# Reading an antibody interface with pyridoxamine 5'-phosphate oxidase

A glutamate projects from an acidic helix of the target, pyridoxamine 5'-phosphate oxidase from the Terrabacteria group. The starting antibody Fv surrounds it with phenylalanines and a histidine.

Target sequence: MINININLYTSEVINMKLTEEMKELVKTELAYIATADNEGNPNVGPKRTMRVLDDTHLIFCENTDGKHHANIKANGKISVTFIQREKNFGFRFDGIAKSYTDEEHMELAKEKAGVRPKAAAVIIEIKTIYTMASGPKAGKLYVEE

Starting Fv: VH: QVQLQESGPGLVKPSETLSLTCTVSGFSISVYFLHWVRQAPGKGLEWLGVIFIGGKTTYNTPFTSRLTISVDTSKNQFSLKLSSVTAADTAVYYCARRPYDDEEHWGQGTLVTVSS VL: EIVLTQSPDFQSVTPKEKVTITCRASQSVESYLHWYQQKPDQSPKLLIKHATELESGIPSRFSGSGSGTDFTLTINSLEAEDAATYYCQQDKSFPWTFGQGTKLEIK

Computed backbone of the complex, before any changes:
């Protein structure tokens, strides 16, 4: 009995929220971000100032105004990872980043990260969460119990 | 749905304190920028100040000695107090929510008249 | 403080005509310039955000252009319901400032 139903795909779309475990990793682990230009050329690097903004958003300070920032301004696509290497465990957050240079957002980033951004405040809306671990959950879409 | 509603006395005597409350629904006030703006009758819009997520405030320069913006998360409200009012403080007062990356929302406004 | 100067202060306009309102900032606000419409006894309504971005639900006859210090709101083919006061507003820097307003009336 095979029922290929488009509604099954839509019923599995859930509102992704950060759990307390995820927030703890954001607090304790170095964030690594991935961005790409409109032609798909990737860029990867760390962001030391990544912080939780609320249950569906992260914030970081853009200080170098380099390729990540150019990619974010061009398309907003971003992936962020936090890994506890000694536990072989972590999460990946895929989302949409927006960049801000106005005083309101720059002060928000300063408050959350403890330092004022040199170039911009970047806010990420989390769209999809993946578990990054060894074992049966490796690389799988996070599903809230 | 996000809703903001200003409330408070419509009449305040000179030299007293104007006190307004913005009651919000559809979101937690602890996670957004919350602003007060006013408009004197027949005049333009004037920004008063903002309260940030952690309670930090920034006020427009003319109001720094008279204005207090505060939050009460248990009531989902934020407030404005403006001390030592004069007739020049007669205006419609608006509260507004500025989300990080979402639509801004304004209250309907409430007229406060400063008169003896 | 960044001063925003609108032009004109007032304009009486025939329906279906093109209307142009300008806003000049005393220093660069980059793209942090927004346009609001306000009708009597109503709160301001956001039309254009970040200089050029049409807000959801706003008719396509409204458009914005410019960056830095010089900005324009355009209404292509004015309708009677567009009679209102229009404000530019900057949020690049505190304090937020508004232009003095442009009142549009229908002939």
């Amino acid at each position: 009995m095979i029922n290929i139903n488009i509604n099954l795909y839509t019923s599995e779309v859930i509102n992704m929220k950060l759990t307390e475990e995820m927030k703890e990793l954001v607090k304790t682990e170095l964030a690594y971000i991935a961005t790409a230009d409109n032609e798909g050329n990737p860029n990867v690097g760390p962001k030391r100032t990544m912080r939780v903004l609320d249950d569906t958003h992260l914030i970081f300070c853009e200080n170098t105004d380099g390729k990540h920032h150019a990619n974010i301004k061009a398309n907003g696509k971003i992936s962020v990872t936090f890994i506890q290497r000694e536990k072989n465990f972590g999460f990946r957050f895929d989302g949409i980043a927006k960049s801000y240079t106005d005083e309101e957002h720059m002060e928000l980033a300063k408050e959350k990260a403890g330092v004022r951004p040199k170039a911009a405040a970047v806010i990420i809306e989390i769209k999809t969460i993946y578990t990054m671990a060894s074992g049966p959950k490796a690389g799988k879409l996070y599903v809230e119990e | 749905q996000v809703q903001l509603q200003e409330s408070g006395p419509g009449l305040v005597k000179p030299s007293e304190t104007l006190s307004l409350t913005c009651t919000v629904s559809g979101f937690s006030i602890s996670v957004y920028f919350l602003h007060w703006v006013r408009q004197a009758p027949g005049k333009g819009l004037e920004w008063l100040g903002v309260i940030f997520i952690g309670g930090k405030t920034t006020y427009n320069t003319p109001f720094t000695s008279r204005l207090t913006i505060s939050v009460d998360t248990s009531k989902n409200q934020f407030s404005l107090k403006l001390s030592s009012v004069t007739a020049a403080d007669t205006a419609v007062y608006y509260c507004a929510r500025r989300p990080y990356d979402d639509e801004e929302h304004w209250g309907q406004g409430t007229l406060v008249t400063v008169s003896s | 403080e960044i001063v925003l100067t609108q032009s004109p202060d007032f304009q009486s306009v025939t329906p279906k005509e093109k209307v142009t309102i300008t806003c000049r900032a005393s220093q660069s606000v980059e793209s942090y310039l927004h346009w609001y419409q306000q009708k009597p006894d109503q709160s301001p309504k956001l039309l254009i955000k970040h200089a050029t971005e049409l807000e959801s639900g706003i008719p396509s006859r409204f458009s914005g252009s410019g960056s830095g210090t010089d900005f324009t709101l355009t209404i292509n083919s004015l309708e009677a319901e567009d009679a209102a006061t229009y404000y530019c507003q900057q949020d690049k820097s505190f304090p937020w400032t508004f232009g003095q307003g442009t009142k549009l009336e229908i002939k």

All structures and binding effects here are computed, not measured. Antibody residues are labelled heavy or light and numbered sequentially along each chain. Each variant is made from, and compared with, the current lead, initially the starting Fv.

## Variant 1: light K92→N

Light K92, in CDR-L3, hydrogen-bonds to the backbone of target T101 and pairs backbone to backbone with target E103. Is asparagine an improvement or a regression?

Prediction: A large regression. No reliable pose emerges, so the cause is uncertain; asparagine may be too short to reach the target loop.

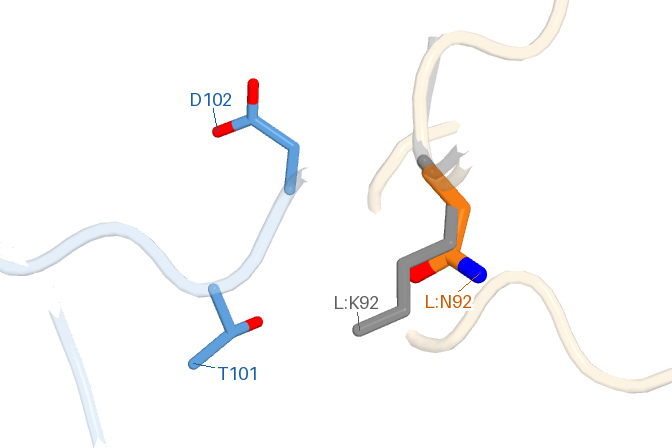
Light K92→N, laid onto the earlier pose near target T101 and D102, with the old side chain gray, the new one orange and target residues blue. In every panel, a dashed line is a polar contact in that particular model; the description keeps to bonds found in a majority of the models.

## Variant 2: light E30→R

Light E30, in CDR-L1, hydrogen-bonds to target T101. Is arginine positive, negative or null for affinity?

Prediction: Strongly negative, most likely. The Fv cannot be placed with confidence, perhaps because arginine cannot accept a hydrogen bond as glutamate does.

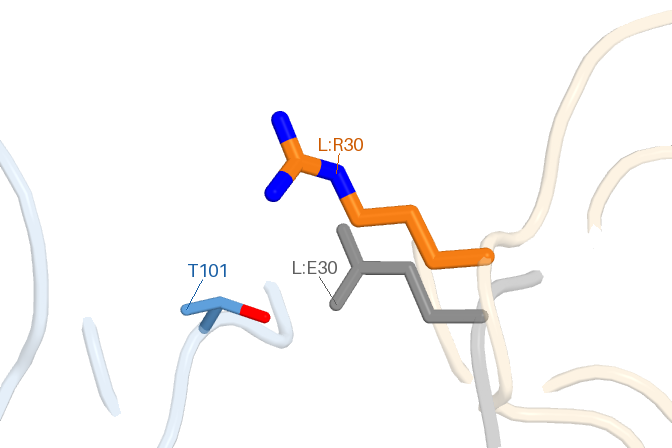
Light E30→R beside target T101.

## Variant 3: heavy F33→K

Heavy F33, in CDR-H1, rests against target E104 and L108. What would you expect from lysine?

Prediction: Expect much weaker binding. No dependable pose is found. Despite the nearby acids, a positive charge seems a poor substitute for a broad nonpolar ring.

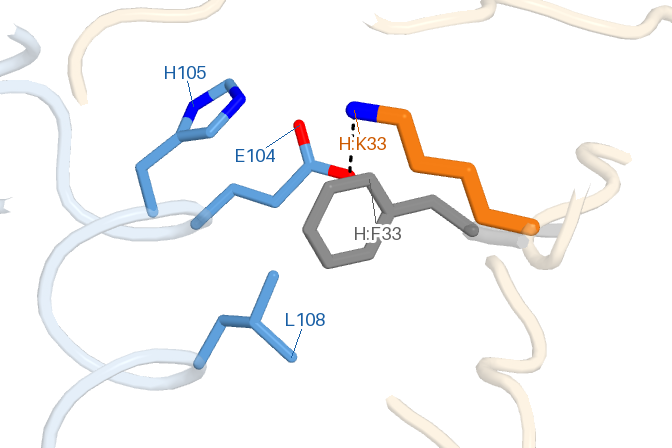
Heavy F33→K with target E104, H105 and L108.

## Variant 4: light K92→Y

Light K92 bonds to the backbones of target T101 and E103. How would binding shift with tyrosine?

Prediction: It would probably not shift. Tyrosine keeps the backbone pairing and trades the T101 bond for packing against target D102, while heavy H35 loses its bond to target E104. The packing may compensate, and positive charge appears dispensable here. The current lead keeps lysine.

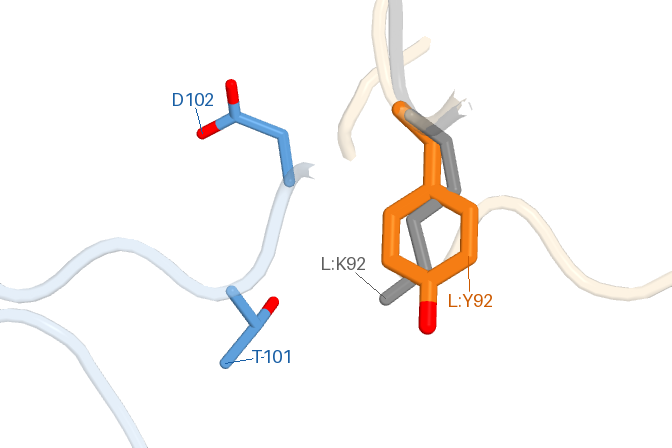
Light K92→Y with target T101 and D102.

## Variant 5: light D91→I

Light D91, in CDR-L3, only grazes target D102. How would you describe the impact of isoleucine?

Prediction: Positive, most likely, and this becomes the current lead. Isoleucine also makes little contact, but light W96 now packs against target E104. Removing a negative charge near an acidic surface may ease repulsion and help the loop settle.

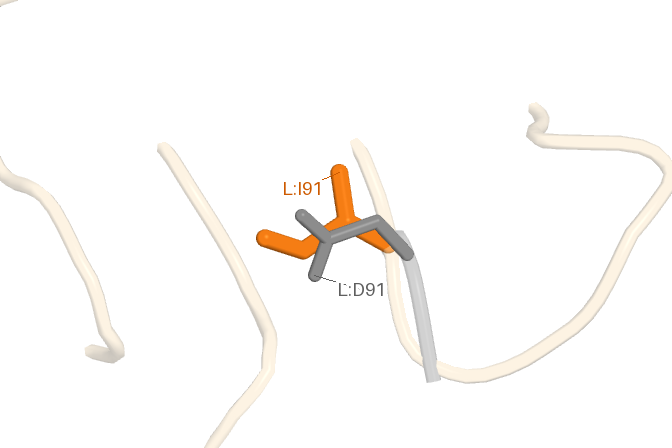
Light D91→I, with no target residue close enough to draw.

## Variant 6: heavy I53→P

Heavy I53, in CDR-H2, brushes target K112. Does proline sacrifice binding strength?

Prediction: No, strength improves, and proline is carried forward. It lies against target L108. Its compact ring plausibly suits this nonpolar spot while stiffening the loop.

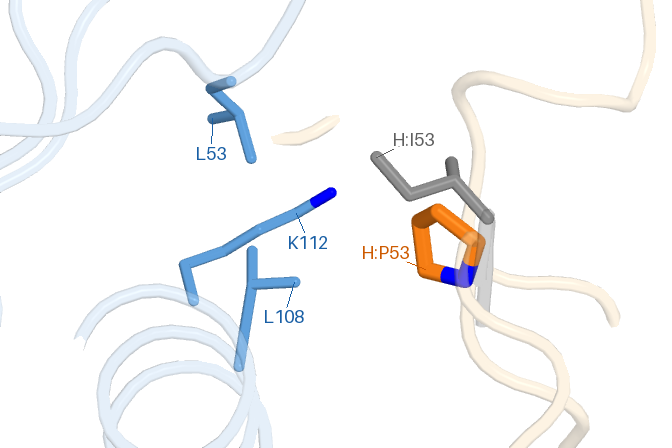
Heavy I53→P with target L53, L108 and K112.

## Variant 7: heavy V31→E

Heavy V31, in CDR-H1, sits against target D54. Is glutamate an improvement or a regression?

Prediction: Neither; it performs on par, and valine stays. Glutamate keeps the contact but brings like charges together, and heavy D102 now lies near target E104. Solvent may soften these repulsions.

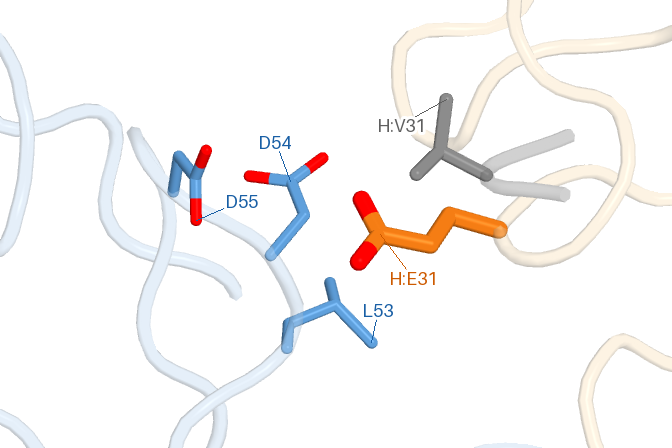
Heavy V31→E with target L53, D54 and D55.

## Variant 8: heavy F33→I / heavy P53→L / light Y32→K / light S93→A

Heavy F33 contacts target E104, H105 and L108, the last shared with heavy P53. Light Y32 bonds to the target T101 backbone and covers T101 and D102; light S93 skims target E103. Is the set positive, negative or null for affinity?

Prediction: Strongly negative, most likely. There is no trustworthy pose. Losing aromatic rings on both chains may matter, but no mutation is isolated here.

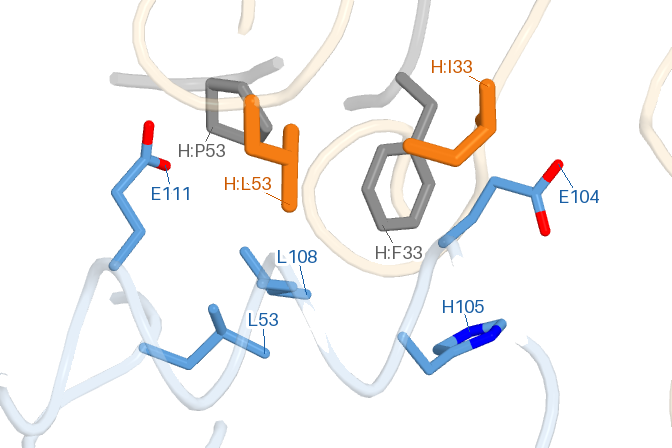
Heavy F33→I / P53→L with target L53, E104, H105, L108 and E111.

## Variant 9: heavy P53→I / heavy D101→W / light Y32→R / light F94→K

Heavy P53 meets target L108, and heavy D101 grazes target K98 and Y100. Light Y32 engages target T101 and D102, and light F94 target E103 and E104. What would you expect from replacing them together?

Prediction: Expect far weaker binding. The pose is unresolved, leaving blame unassigned. Flexible, charged side chains may fail to reproduce the rings' packing.

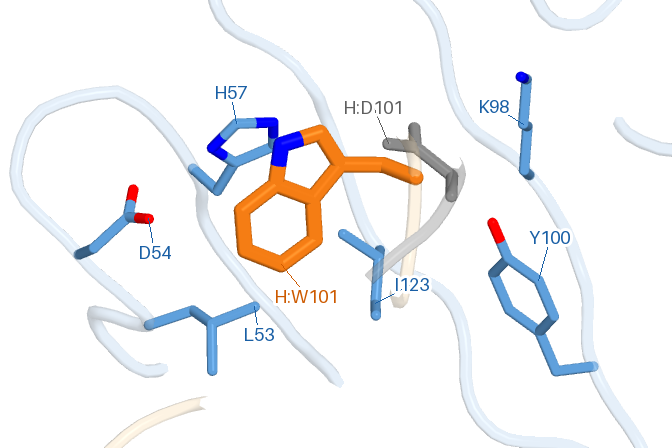
Heavy D101→W with nearby target residues, including H57, K98 and Y100.

## Variant 10: light I91→L

Light I91 makes only glancing contact with target D102. How would binding shift with leucine?

Prediction: It would probably hold steady, and isoleucine stays. Contact remains marginal, suggesting that being nonpolar matters more here than exact shape.

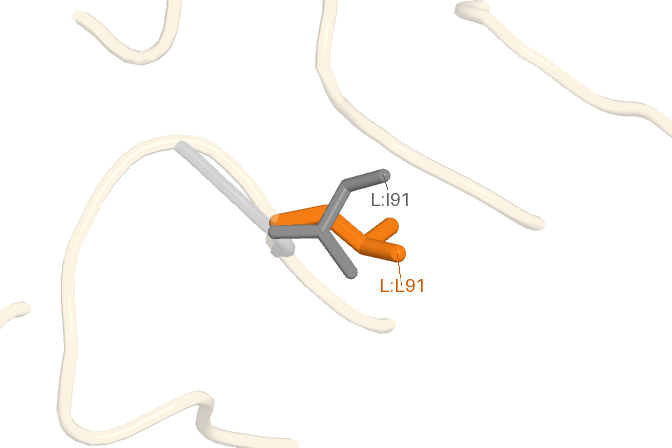
Light I91→L, with no target residue near enough to show.

## Variant 11: heavy D101→T

Heavy D101, in CDR-H3, lightly touches target K98 and Y100. How would you describe the impact of threonine?

Prediction: Negligible, most likely, so aspartate remains. Threonine brushes target H57 and Y100. Heavy Y100 gains packing against target D54 but loses its backbone bond to target Y100, changes that may cancel.

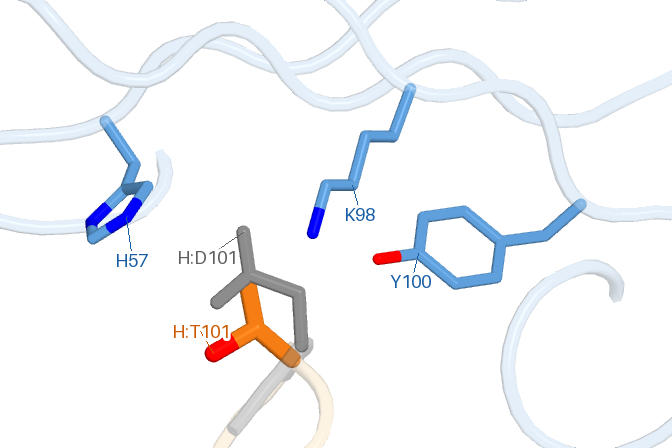
Heavy D101→T with target H57, K98 and Y100.

## Variant 12: light Y32→K

Light Y32, in CDR-L1, lies across target T101 and D102 and hydrogen-bonds to the T101 backbone. Does lysine alone sacrifice binding strength?

Prediction: Yes, a great deal. Lysine still touches both residues and bonds to target T101, though no longer to its backbone. The rigid ring and its precisely placed hydroxyl probably matter more than charge complementarity.

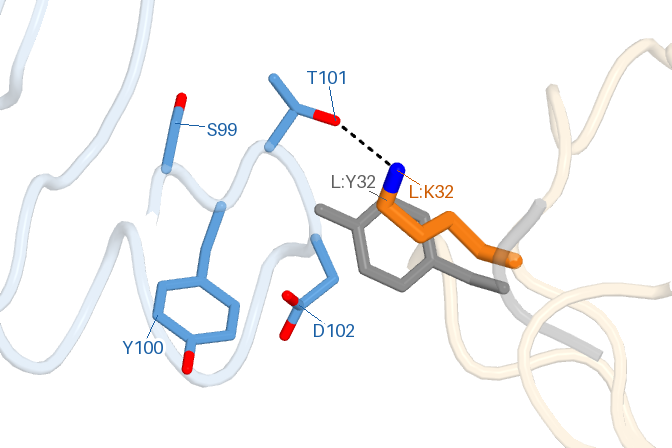
Light Y32→K with target S99, Y100, T101 and D102.

## Variant 13: light F94→L

Light F94, in CDR-L3, leans on target E103 and E104, and its backbone bonds to E103. Is leucine an improvement or a regression?

Prediction: Neither, and phenylalanine stays. Leucine preserves those contacts, suggesting that nonpolar bulk suffices. Heavy R98 gains a salt bridge to target D102, and heavy D101 a backbone bond to target K98. Meanwhile, heavy F52 leaves target L108 and light W96 leaves target E104.

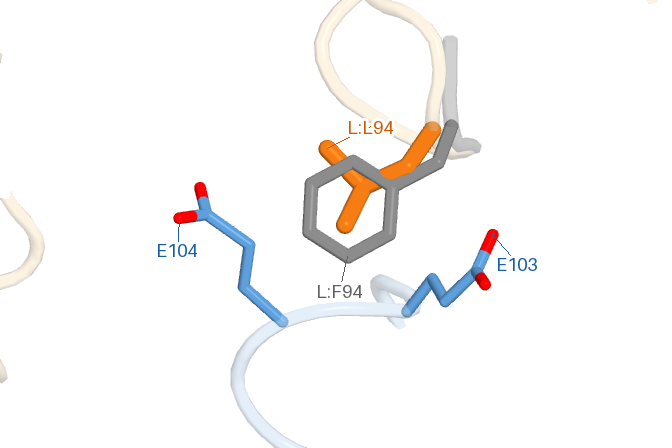
Light F94→L with target E103 and E104.

## Variant 14: light Y32→L

Light Y32 combines packing against target T101 and D102 with a bond to the T101 backbone. Is leucine positive, negative or null for affinity?

Prediction: Strongly negative, most likely. Leucine retains only target D102, which light I91 now also presses against. Light E30 and K92 lose their bonds to target T101. With lysine also faring poorly, tyrosine appears to organize this corner of the interface.

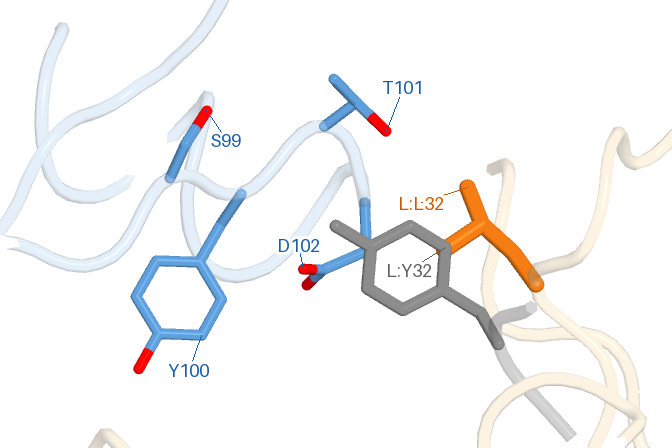
Light Y32→L with target S99, Y100, T101 and D102.

## Variant 15: heavy V31→E / heavy P99→H / heavy Y100→H / light I91→L

Heavy V31 contacts target D54, heavy P99 has no steady partner, and light I91 grazes target D102. Heavy Y100, in CDR-H3, nestles against target L53, L108 and I123, its backbone bonding to target Y100 and H105. How would binding shift?

Prediction: It would probably strengthen, and the whole set enters the current lead. Heavy H100 fits against target L53, H57 and I123, keeps the H105 bond and adds a hydrogen bond to target D54. Heavy H99 skims that aspartate, heavy E31 puts a like charge near it, and light L91 stays peripheral.

Elsewhere, the heavy G54 backbone bonds to target E111, light K92 gains another bond to target T101, and heavy D102 approaches the similarly charged target E104. Heavy V31→E and light I91→L were each neutral alone, which points toward the histidines or a combined effect without isolating either.

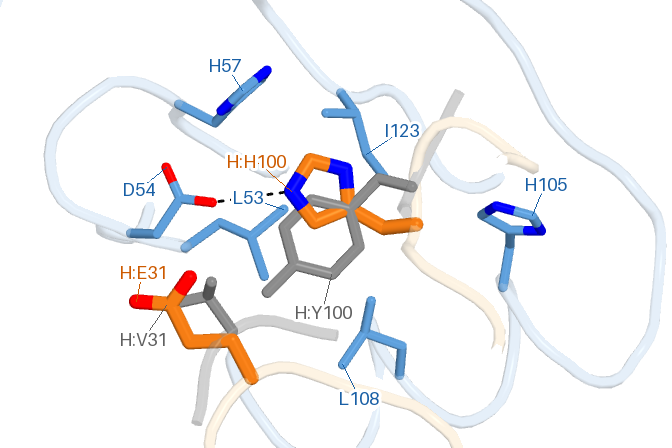
Heavy Y100→H / V31→E with target L53, D54, H57, H105, L108 and I123.

## Variant 16: heavy G54→K / heavy H100→S / light K92→Y / light F94→Y

The heavy G54 backbone bonds to target E111. Heavy H100 touches target L53, H57 and I123 and bonds to D54 and H105. Light K92 and F94 together hold target T101, E103 and E104. How would you describe the combined impact?

Prediction: Strongly negative, most likely, so the current lead stands. No convincing pose forms. Serine may leave a gap, or losing glycine may strain CDR-H2, but the effects cannot be separated.

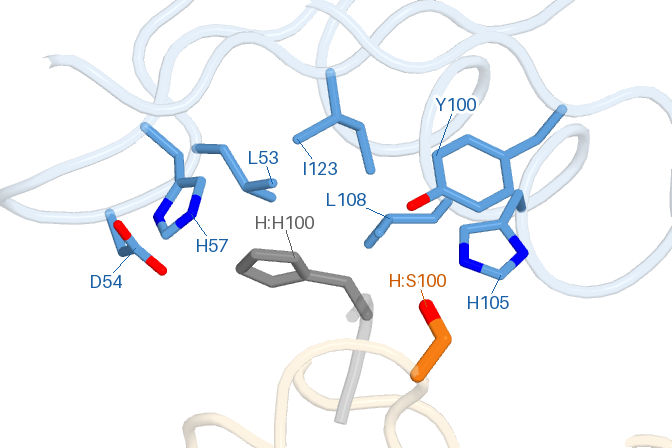
Heavy H100→S, laid onto the earlier pose near target residues including L53, D54, H57 and I123.

## The best design

Variant 15 ranks highest, with predicted binding far better than the start's. It carries heavy V31→E / I53→P / P99→H / Y100→H and light D91→L.

Final Fv: VH: QVQLQESGPGLVKPSETLSLTCTVSGFSISEYFLHWVRQAPGKGLEWLGVIFPGGKTTYNTPFTSRLTISVDTSKNQFSLKLSSVTAADTAVYYCARRHHDDEEHWGQGTLVTVSS VL: EIVLTQSPDFQSVTPKEKVTITCRASQSVESYLHWYQQKPDQSPKLLIKHATELESGIPSRFSGSGSGTDFTLTINSLEAEDAATYYCQQLKSFPWTFGQGTKLEIK

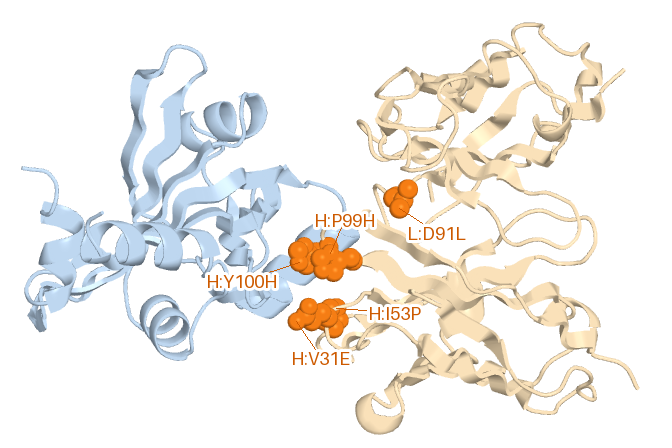
The final complex, with the target pale blue, the binder pale orange and side chains that differ from the start as orange spheres.

## What this target wants

At the target's T101–D102 loop, the predictions favor tyrosine at light 32, glutamate at light 30 and a long side chain, lysine or tyrosine, at light 92. Light 91 does better with isoleucine or leucine than with aspartate.

Along the helix, they favor nonpolar packing around target E104 and L108: phenylalanine at heavy 33, proline at heavy 53, and phenylalanine or leucine at light 94. Heavy H35, F52, K56 and R98 and light W96 add modelled contacts but were never varied. Near target L53 and D54, the favored combination includes histidine at heavy 100, which both packs and hydrogen-bonds.

The predictions discourage adding positive charge simply because the site is acidic. Every variant introducing lysine or arginine replaces an existing contact residue, and each is predicted to bind far more weakly.